Scientist: The target is the bacterial UPF0235 protein A2X53_07800, or possibly one domain of it: MTAPPSTREARLLHVRVRPGASRSEVLGWEGETLRVCVTSPPEEGRATRAVAALLAAALGVPPSSVELVRGGAARDKFFRVRGLDPAGLKARLGKESSR

The starting design is a 94-residue minibinder: MKRRRRRFSSVVAKMTSEDGILLIIGFDEYEDGSYEGFVIVIQDNMVNLEYEITAPTKRDAIRDAKRQAREIAREKGKKFKEEPDYDYYYDYDQ

The predicted pose of the binder on its target:
């Protein structure tokens, strides 16, 4: 072991991804997890890039504002969205009435 | 801050408390051959990285992260249930 464990606060968006779907879509919240599906297969980073692009469009932010932090090879992915806190993410990614 | 490029990042286990707190356990593999275990806590629409430590092997990173997740559960005073046979898929984003 090289160093003791460290803890830091991170404002990450937890996303559960279904690759290879018929449509790319934000499906909504399941508890504290955002469910999405993408048409991209889970290879060569395609699913990850497709999810990032979908999130950027849904949030109305530049693609460069959405950064994968963890879970590139997993269905559970964690993104950082520059300039938005959890409340801002919830408001923009709401389903039916975000008014 | 180390300038390491992540080669591979995945999740290997999930633990859930009765009141809906999630612990997500995983690891990163870096291009220099080092590994990093992590635990992410998801609570009240907040996703926090609660543990992150470098390890020399994938097995060590996973073992250390799982141990830390159990420590976090104990410190929170809550009973957690680990999802059985958590499986991940390959996304060759690495």
């Amino acid at each position: 072991m090289t160093a003791p464990p460290s803890t830091r606060e991170a404002r990450l968006l937890h996303v559960r991804v279904r690759p290879g779907a018929s449509r790319s879509e934000v499906l909504g919240w399941e508890g504290e997890t955002l469910r999405v599906c993408v048409t991209s297969p889970p290879e060569e980073g395609r699913a990850t890039r497709a999810v990032a692009a979908l999130l950027a469009a849904a949030l109305g932010v530049p693609p460069s504002s959405v950064e994968l932090v963890r879970g590139g090879a997993a269905r559970d992915k964690f993104f950082r969205v520059r300039g938005l806190d959890p409340a801002g993410l919830k408001a923009r990614l709401g389903k039916e009435s975000s008014r | 801050m180390k300038r390491r490029r992540r080669r591979f990042s995945s999740v290997v286990a999930k633990m859930t408390s009765e009141d809906g707190i999630l612990l997500i356990i995983g690891f990163d593999e870096y291009e220099d051959g080092s590994y990093e275990g992590f635990v992410i806590v998801i609570q009240d629409n907040m996703v926090n990285l609660e543990y992150e430590i470098t390890a020399p092997t994938k097995r060590d990173a996973i073992r250390d992260a799982k141990r830390q997740a159990r420590e976090i559960a104990r410190e929170k005073g809550k009973k957690f249930k680990e999802e059985p046979d958590y499986d991940y898929y390959y996304d060759y984003d690495q």

Where do they meet?

Colleague: Every structure and outcome here is a computed prediction, with nothing measured experimentally. The binder lies across a target sheet bearing L12, H14, R70 and F78, and along the loop from G71 to R75. Binder I24, I40, I42 and V47 supply nonpolar packing, while D28, E36 and E52 form salt bridges with target R70.

Scientist: If we swap in F8H and F38M together, does the binder hold onto the target any differently?

Colleague: Yes, it is predicted to lose hold. In the starting design, F8 rests on target A73 and F38 on target R70. The variant cannot be placed reliably, so its contacts are unknown. Losing the phenyl rings may remove useful packing, but either mutation could be responsible.

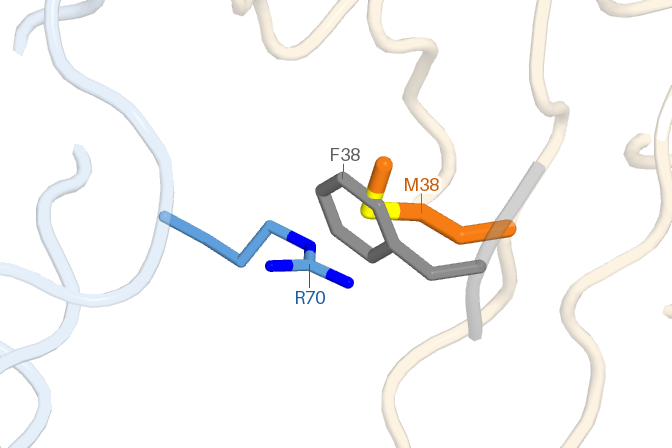
F38M beside target R70, with the old side chain in gray, the new one in orange and target residues in blue. These views use one predicted model apiece and draw its polar contacts as dashes; the text counts only contacts that most of the models share.

Scientist: Is binding gained or reduced with K66F?

Colleague: Reduced, in the prediction. K66 sits in the binder's helix with no lasting target contact, and the variant's position on the target is uncertain. The contacts don't explain the loss.

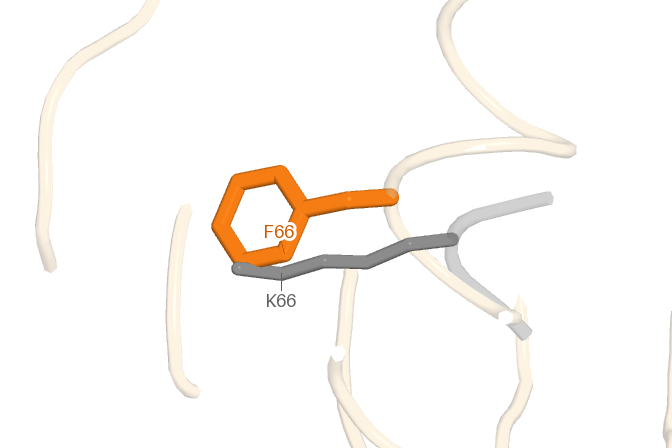
K66F, with no target residue near enough to draw.

Scientist: Is it true that Y88F with D93Y would leave binding unaffected?

Colleague: No, predicted binding drops. In the binder's tail, Y88 only grazes target A73 and A74, while D93 lies against target G45, T48 and G72. Again no dependable binding arrangement emerges, and the mutations can't be separated. The starting design remains the current lead.

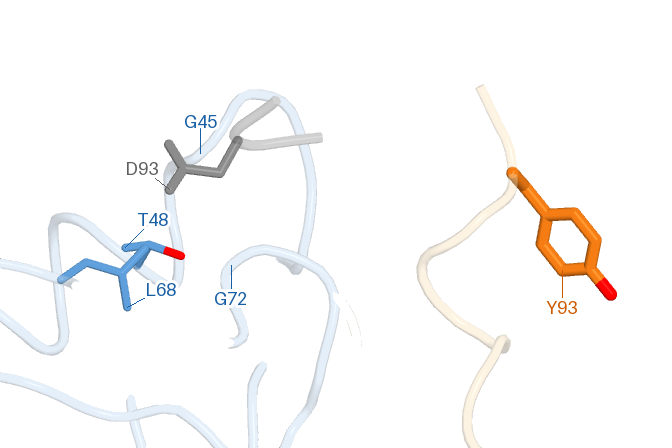
D93Y laid onto the earlier design's pose, near target G45, T48, L68 and G72.

Scientist: Does E52R with Q68H help or hurt?

Colleague: It hurts predicted binding. E52, on the fourth strand, forms salt bridges with target R8 and R70. Arginine keeps the backbone hydrogen bond to target S6 but puts positive charge beside R70. Helix residue 68 loses a faint contact with target P5. The binder shifts, gaining some packing on target H14 and E32 but losing first-strand contacts with target G71, A73 and A74. Repulsion is a plausible cause, though Q68H may contribute.

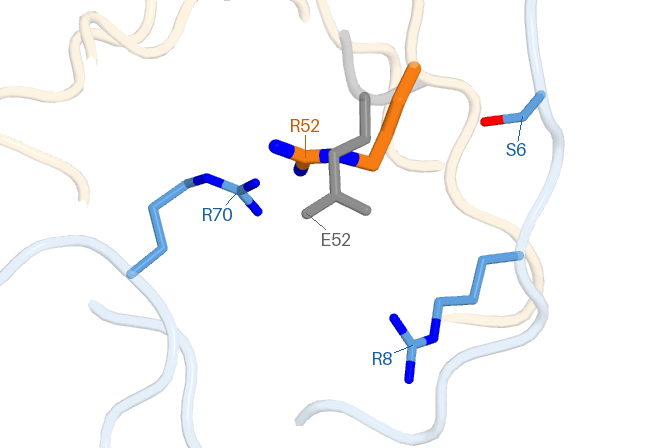
E52R with target S6, R8 and R70.

Scientist: With E50R and D87E swapped in, does the hold change?

Colleague: Yes, the modelled hold weakens. Position 50, on the fourth strand, goes from brushing target S6, T7 and R8 to brushing only S6. In the tail, E87 makes a salt bridge with target R75, which D87 hardly reaches, and binder Y89 gains packing on target A73. Perhaps losing an acid near target R8 outweighs those gains.

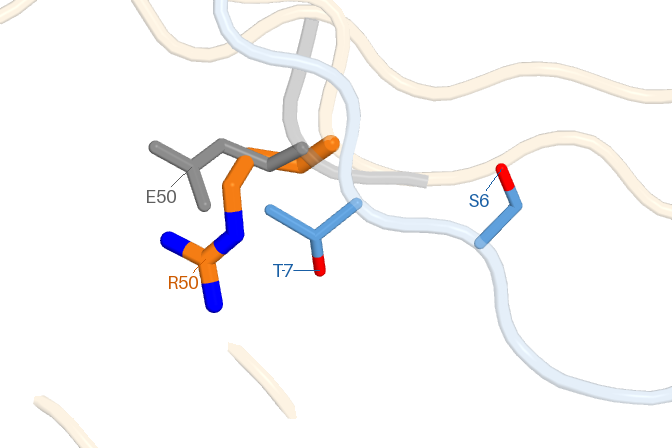
E50R near target S6 and T7.

Scientist: Is binding gained or reduced with M46L?

Colleague: Gained, by prediction. M46, at the start of the fourth strand, packs against target R11 and P86. Leucine sits against target W29, P86, L89 and K90, and its backbone hydrogen-bonds to target E32. Binder N48 pairs backbones with target A10 and I24 reaches target H14, although V47 loses packing on target L12 and F78. A branched nonpolar side chain seems to suit this largely hydrophobic patch. This variant becomes the current lead.

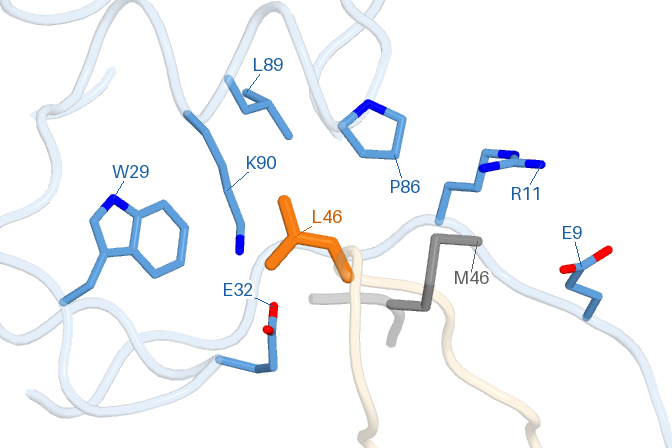
M46L among target R11, W29, E32, P86, L89 and K90.

Scientist: Would I24F with D44K leave binding unaffected?

Colleague: No, computed binding rises. On the second strand, I24 packs on target H14 and F78, and phenylalanine covers both plus target D76. Loop residue 44 only skims target E32, before and after. The binder shifts, bringing D28 and I40 against target R70 and V47 back onto target L12, while K14 loses its salt bridge to target D76 and its like-charge approach to target R16. A broad ring plausibly suits the aromatic H14 and F78, but the charge reversal may also matter. Both mutations join the current lead.

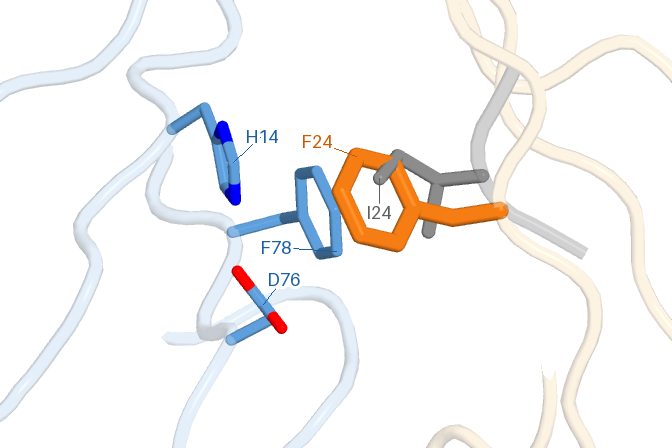
I24F with target H14, D76 and F78.

Scientist: Does V11M help or hurt?

Colleague: It is expected to hurt. V11, on the first strand, packs on target A74, and methionine also reaches target R70 and F78. The extra contact brings no benefit, perhaps because a long, flexible side chain is costly to fix in place and lacks valine's preference for strands.

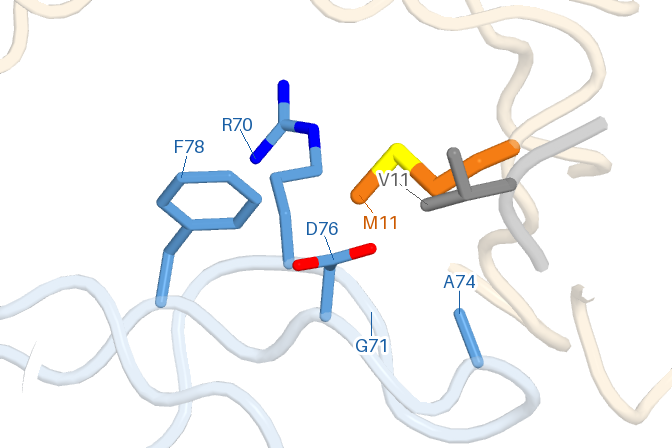
V11M near target R70, A74 and F78.

Scientist: If we swap in N48T, does the binder hold on any differently?

Colleague: Not really; the prediction is about the same. N48, on the fourth strand, now only brushes target T7 and A10. Threonine packs on A10, apparently too small a change to matter, so the current lead keeps asparagine.

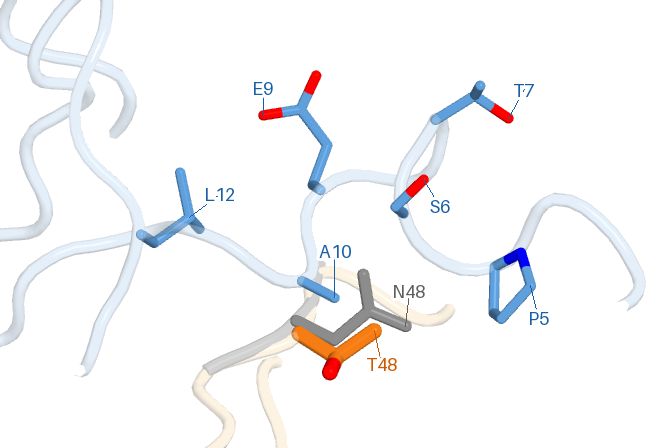
N48T near target T7, A10 and L12.

Scientist: Is binding gained or reduced with V47K?

Colleague: Neither; predicted binding is about level. Next door on that strand, V47 packs on target L12, H14 and F78, whereas lysine makes no persistent contact. The binder shifts so that I40 meets target L12, I42 meets target F78 and L46 meets target P86. These neighbors may compensate. The current lead keeps valine.

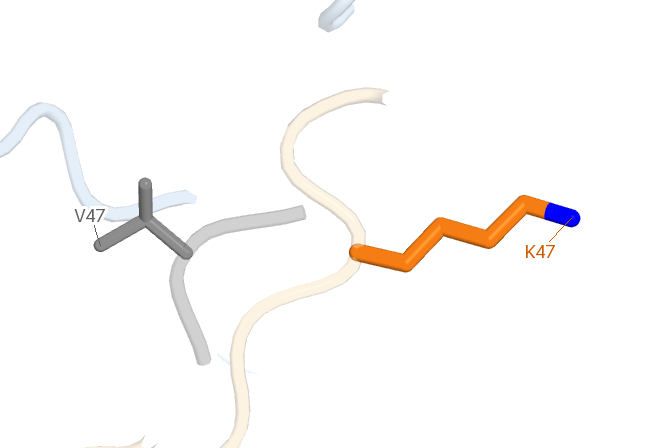
V47K with the old binder laid onto the new pose and no target residue near enough to draw.

Scientist: Is it true that V11I with I40L would leave binding unaffected?

Colleague: No, it drops in the prediction. I11 keeps valine's contact with target A74 and adds target F78. On the third strand, L40 touches target R70 and F78 just as I40 does. The binder shifts and its I42 gains packing on F78, so lost contacts don't explain the result.

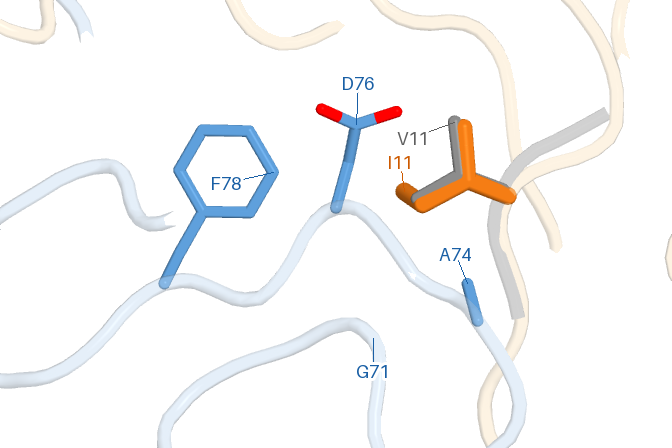
V11I, from the variant also carrying I40L, near target A74 and F78.

Scientist: Does V11I alone help or hurt?

Colleague: Neither, as modelled, so V11 stays. Isoleucine again adds target F78 to A74. Like valine, and unlike methionine, it branches close to the backbone, which may be why it is tolerated. This points to I40L, alone or in combination, as the previous variant's problem.

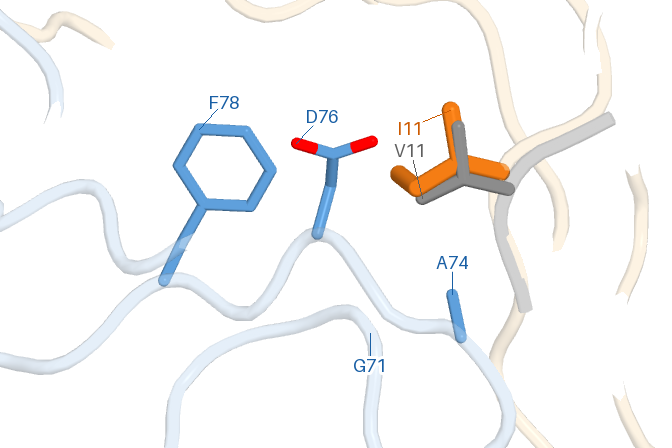
V11I alone, near target A74 and F78.

Scientist: If we swap in F38M and Q94D, is the hold any different?

Colleague: Yes, it is predicted to loosen. On the third strand, methionine still packs on target R70, and the terminal residue 94 has no stable contact either way. The binder shifts, with E52 and I53 gaining contacts at target P5, S6 and R8. Both variants containing F38M fare worse, suggesting that a flat ring suits the arginine better, but neither isolates that mutation.

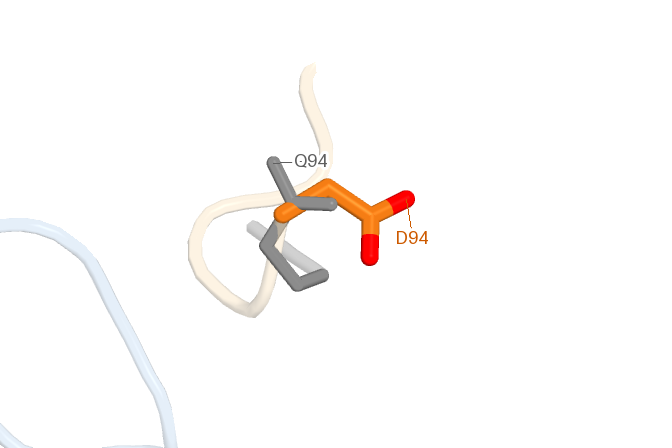
Q94D, with no target residue near enough to draw.

Scientist: Is binding gained or reduced with N48D?

Colleague: Neither; it is essentially unchanged in the prediction. Asparagine grazes target T7 and A10, and aspartate grazes target A10 and R11. The new charge forms no salt bridge with that arginine, which may be why it adds nothing. N48 stays.

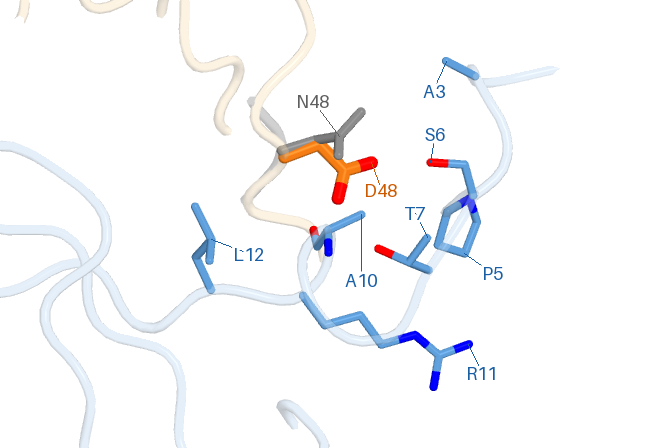
N48D near target T7, A10 and R11.

Scientist: Would D93Y on its own leave binding unaffected?

Colleague: Yes, predicted binding is essentially unaffected. In the current lead, D93 only just reaches target P42, and tyrosine finds no regular partner. Binder E52 gains a salt bridge with target R8, without evident benefit. We keep D93. The tail sits differently than in the starting design, so this doesn't settle the earlier loss with Y88F.

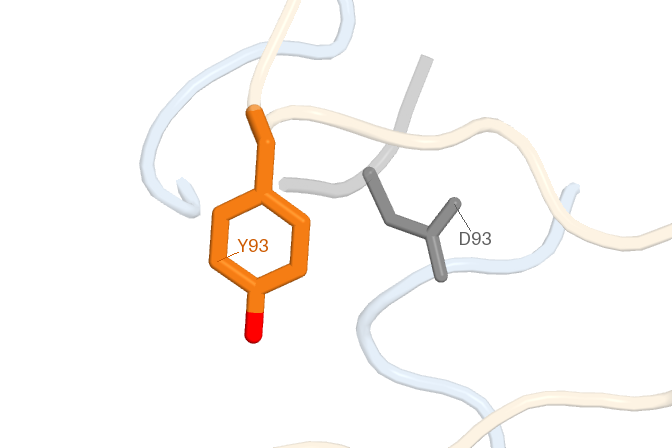
D93Y with the old binder laid onto the new pose and no target residue near enough to draw.

Scientist: Does F24Y with N48T help or hurt?

Colleague: Neither, by prediction. Tyrosine covers target H14, D76 and F78 just as phenylalanine does, and T48 again packs on target A10. Since N48T alone is neutral, the added hydroxyl at 24 appears tolerated but unhelpful. Neither mutation is kept.

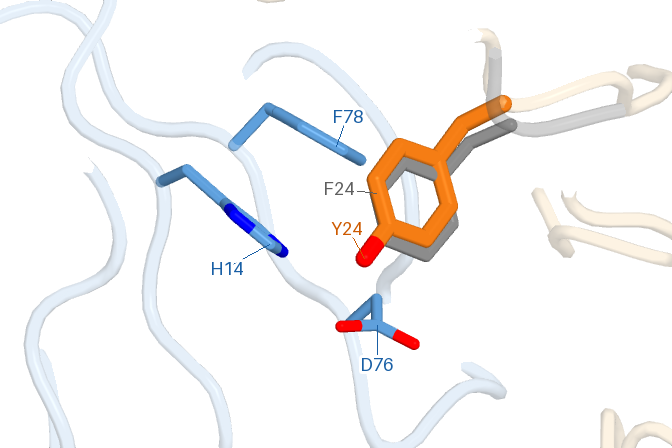
F24Y with target H14, D76 and F78.

Scientist: With P84N and Y92F swapped in, does the binder hold on differently?

Colleague: Not really; the computed hold is much as before. Loop residue 84 makes no sustained contact in either form. Y92 packs on target P42, while phenylalanine only skims target E44, G45, G72 and A73. That tail contact seems dispensable, and the current lead stands.

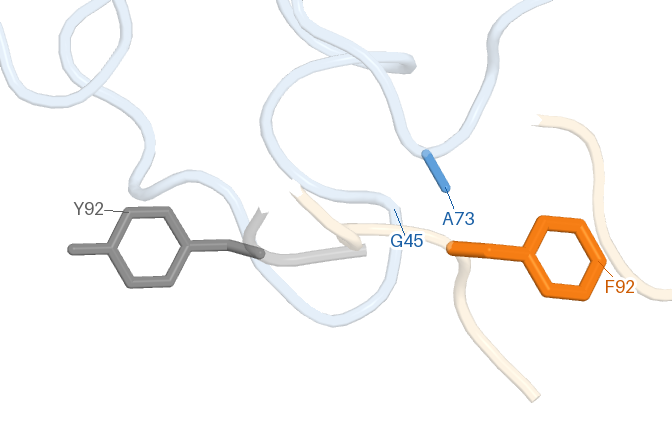
Y92F near target G45 and A73, with the old binder laid onto the new pose.

Scientist: Is binding gained or reduced with I42V and N45E?

Colleague: Gained, according to the prediction. On the third strand, I42 packs on target H14 and E32, while the smaller valine keeps only H14. Loop residue 45 hydrogen-bonds to target E32 through its backbone both before and after. Binder D93 also comes near target E44, a like charge. These contacts don't explain the gain, and neither mutation can take sole credit. Both enter the current lead.

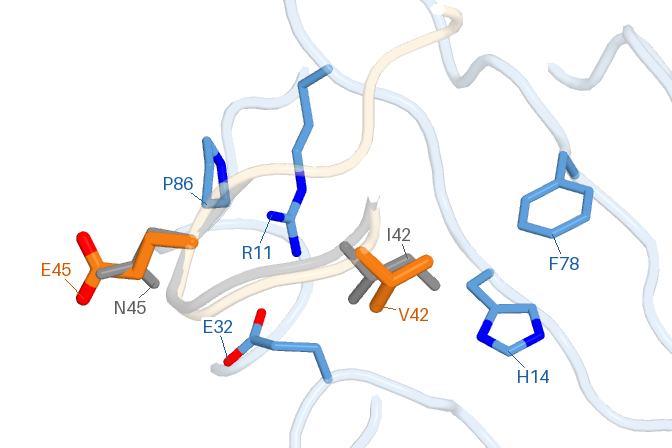
I42V and N45E near target R11, H14, E32, F78 and P86.

Scientist: Is it true that Q43Y with N48T would leave binding unaffected?

Colleague: No, predicted binding falls. Q43, at the end of the third strand, brushes target E32, and tyrosine loses that contact. T48 trades light contacts around target T7 to L12 for packing on A10. Binder L49 pairs backbones with target E9, and D93 no longer lies near target E44. N48T is neutral on the previous lead, so suspicion falls on Q43Y, though the contacts offer no clear cause.

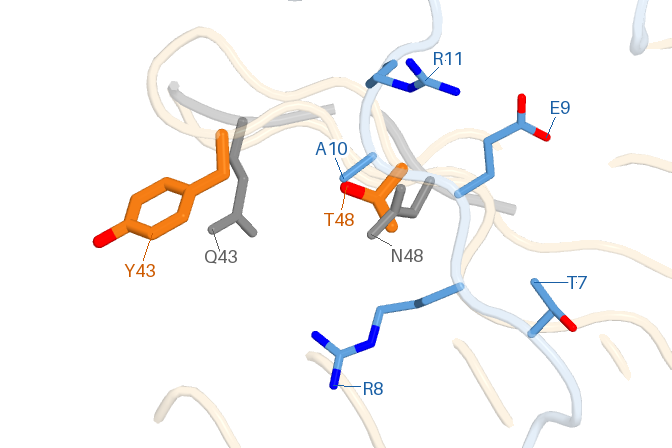
N48T and Q43Y near target T7, R8, E9, A10 and R11.

Scientist: Which design comes out best?

Colleague: The one carrying I24F, I42V, D44K, N45E and M46L. Its interface is modelled with confidence, and its predicted binding is far better than the starting design's: MKRRRRRFSSVVAKMTSEDGILLFIGFDEYEDGSYEGFVIVVQKELVNLEYEITAPTKRDAIRDAKRQAREIAREKGKKFKEEPDYDYYYDYDQ

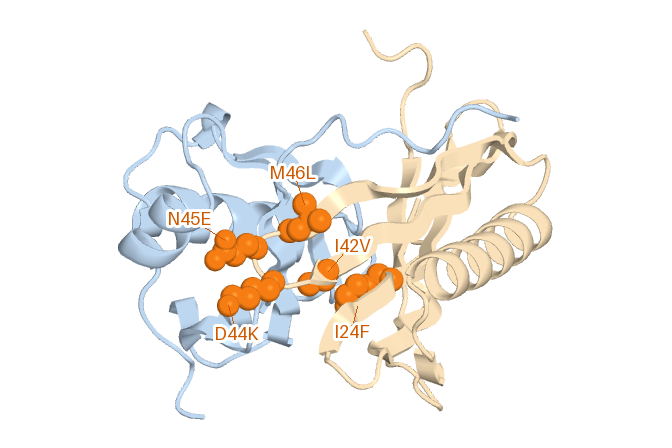
The final complex, with the target in pale blue, the binder in pale orange and side chains that differ from the start as orange spheres.

Scientist: So what does this target want from a binder?

Colleague: The predictions favor nonpolar cover over target L12, H14 and F78, with an aromatic ring at binder position 24 and branched side chains at I40, V42 and V47, although a shifted binder can do without V47. Target R70 is best served by binder F38 and I40 packing against it, with the acids D28, E36 and E52 around it. Along the target's G71 to A74 loop, the interface rests on backbone hydrogen bonds from binder S9, packing from F8, and valine or isoleucine at 11. Leucine is favored over methionine at 46, though its hydrophobic contacts don't persist in the final model. Binder positions 48, 92 and 93 tolerate the substitutions tried in the later leads.

The predictions argue against methionine at 11 and phenylalanine at 66. Less certainly, because these come from paired mutations, they disfavor arginine at 50 or 52 near the target's own arginines, methionine at 38, leucine at 40 and tyrosine at 43.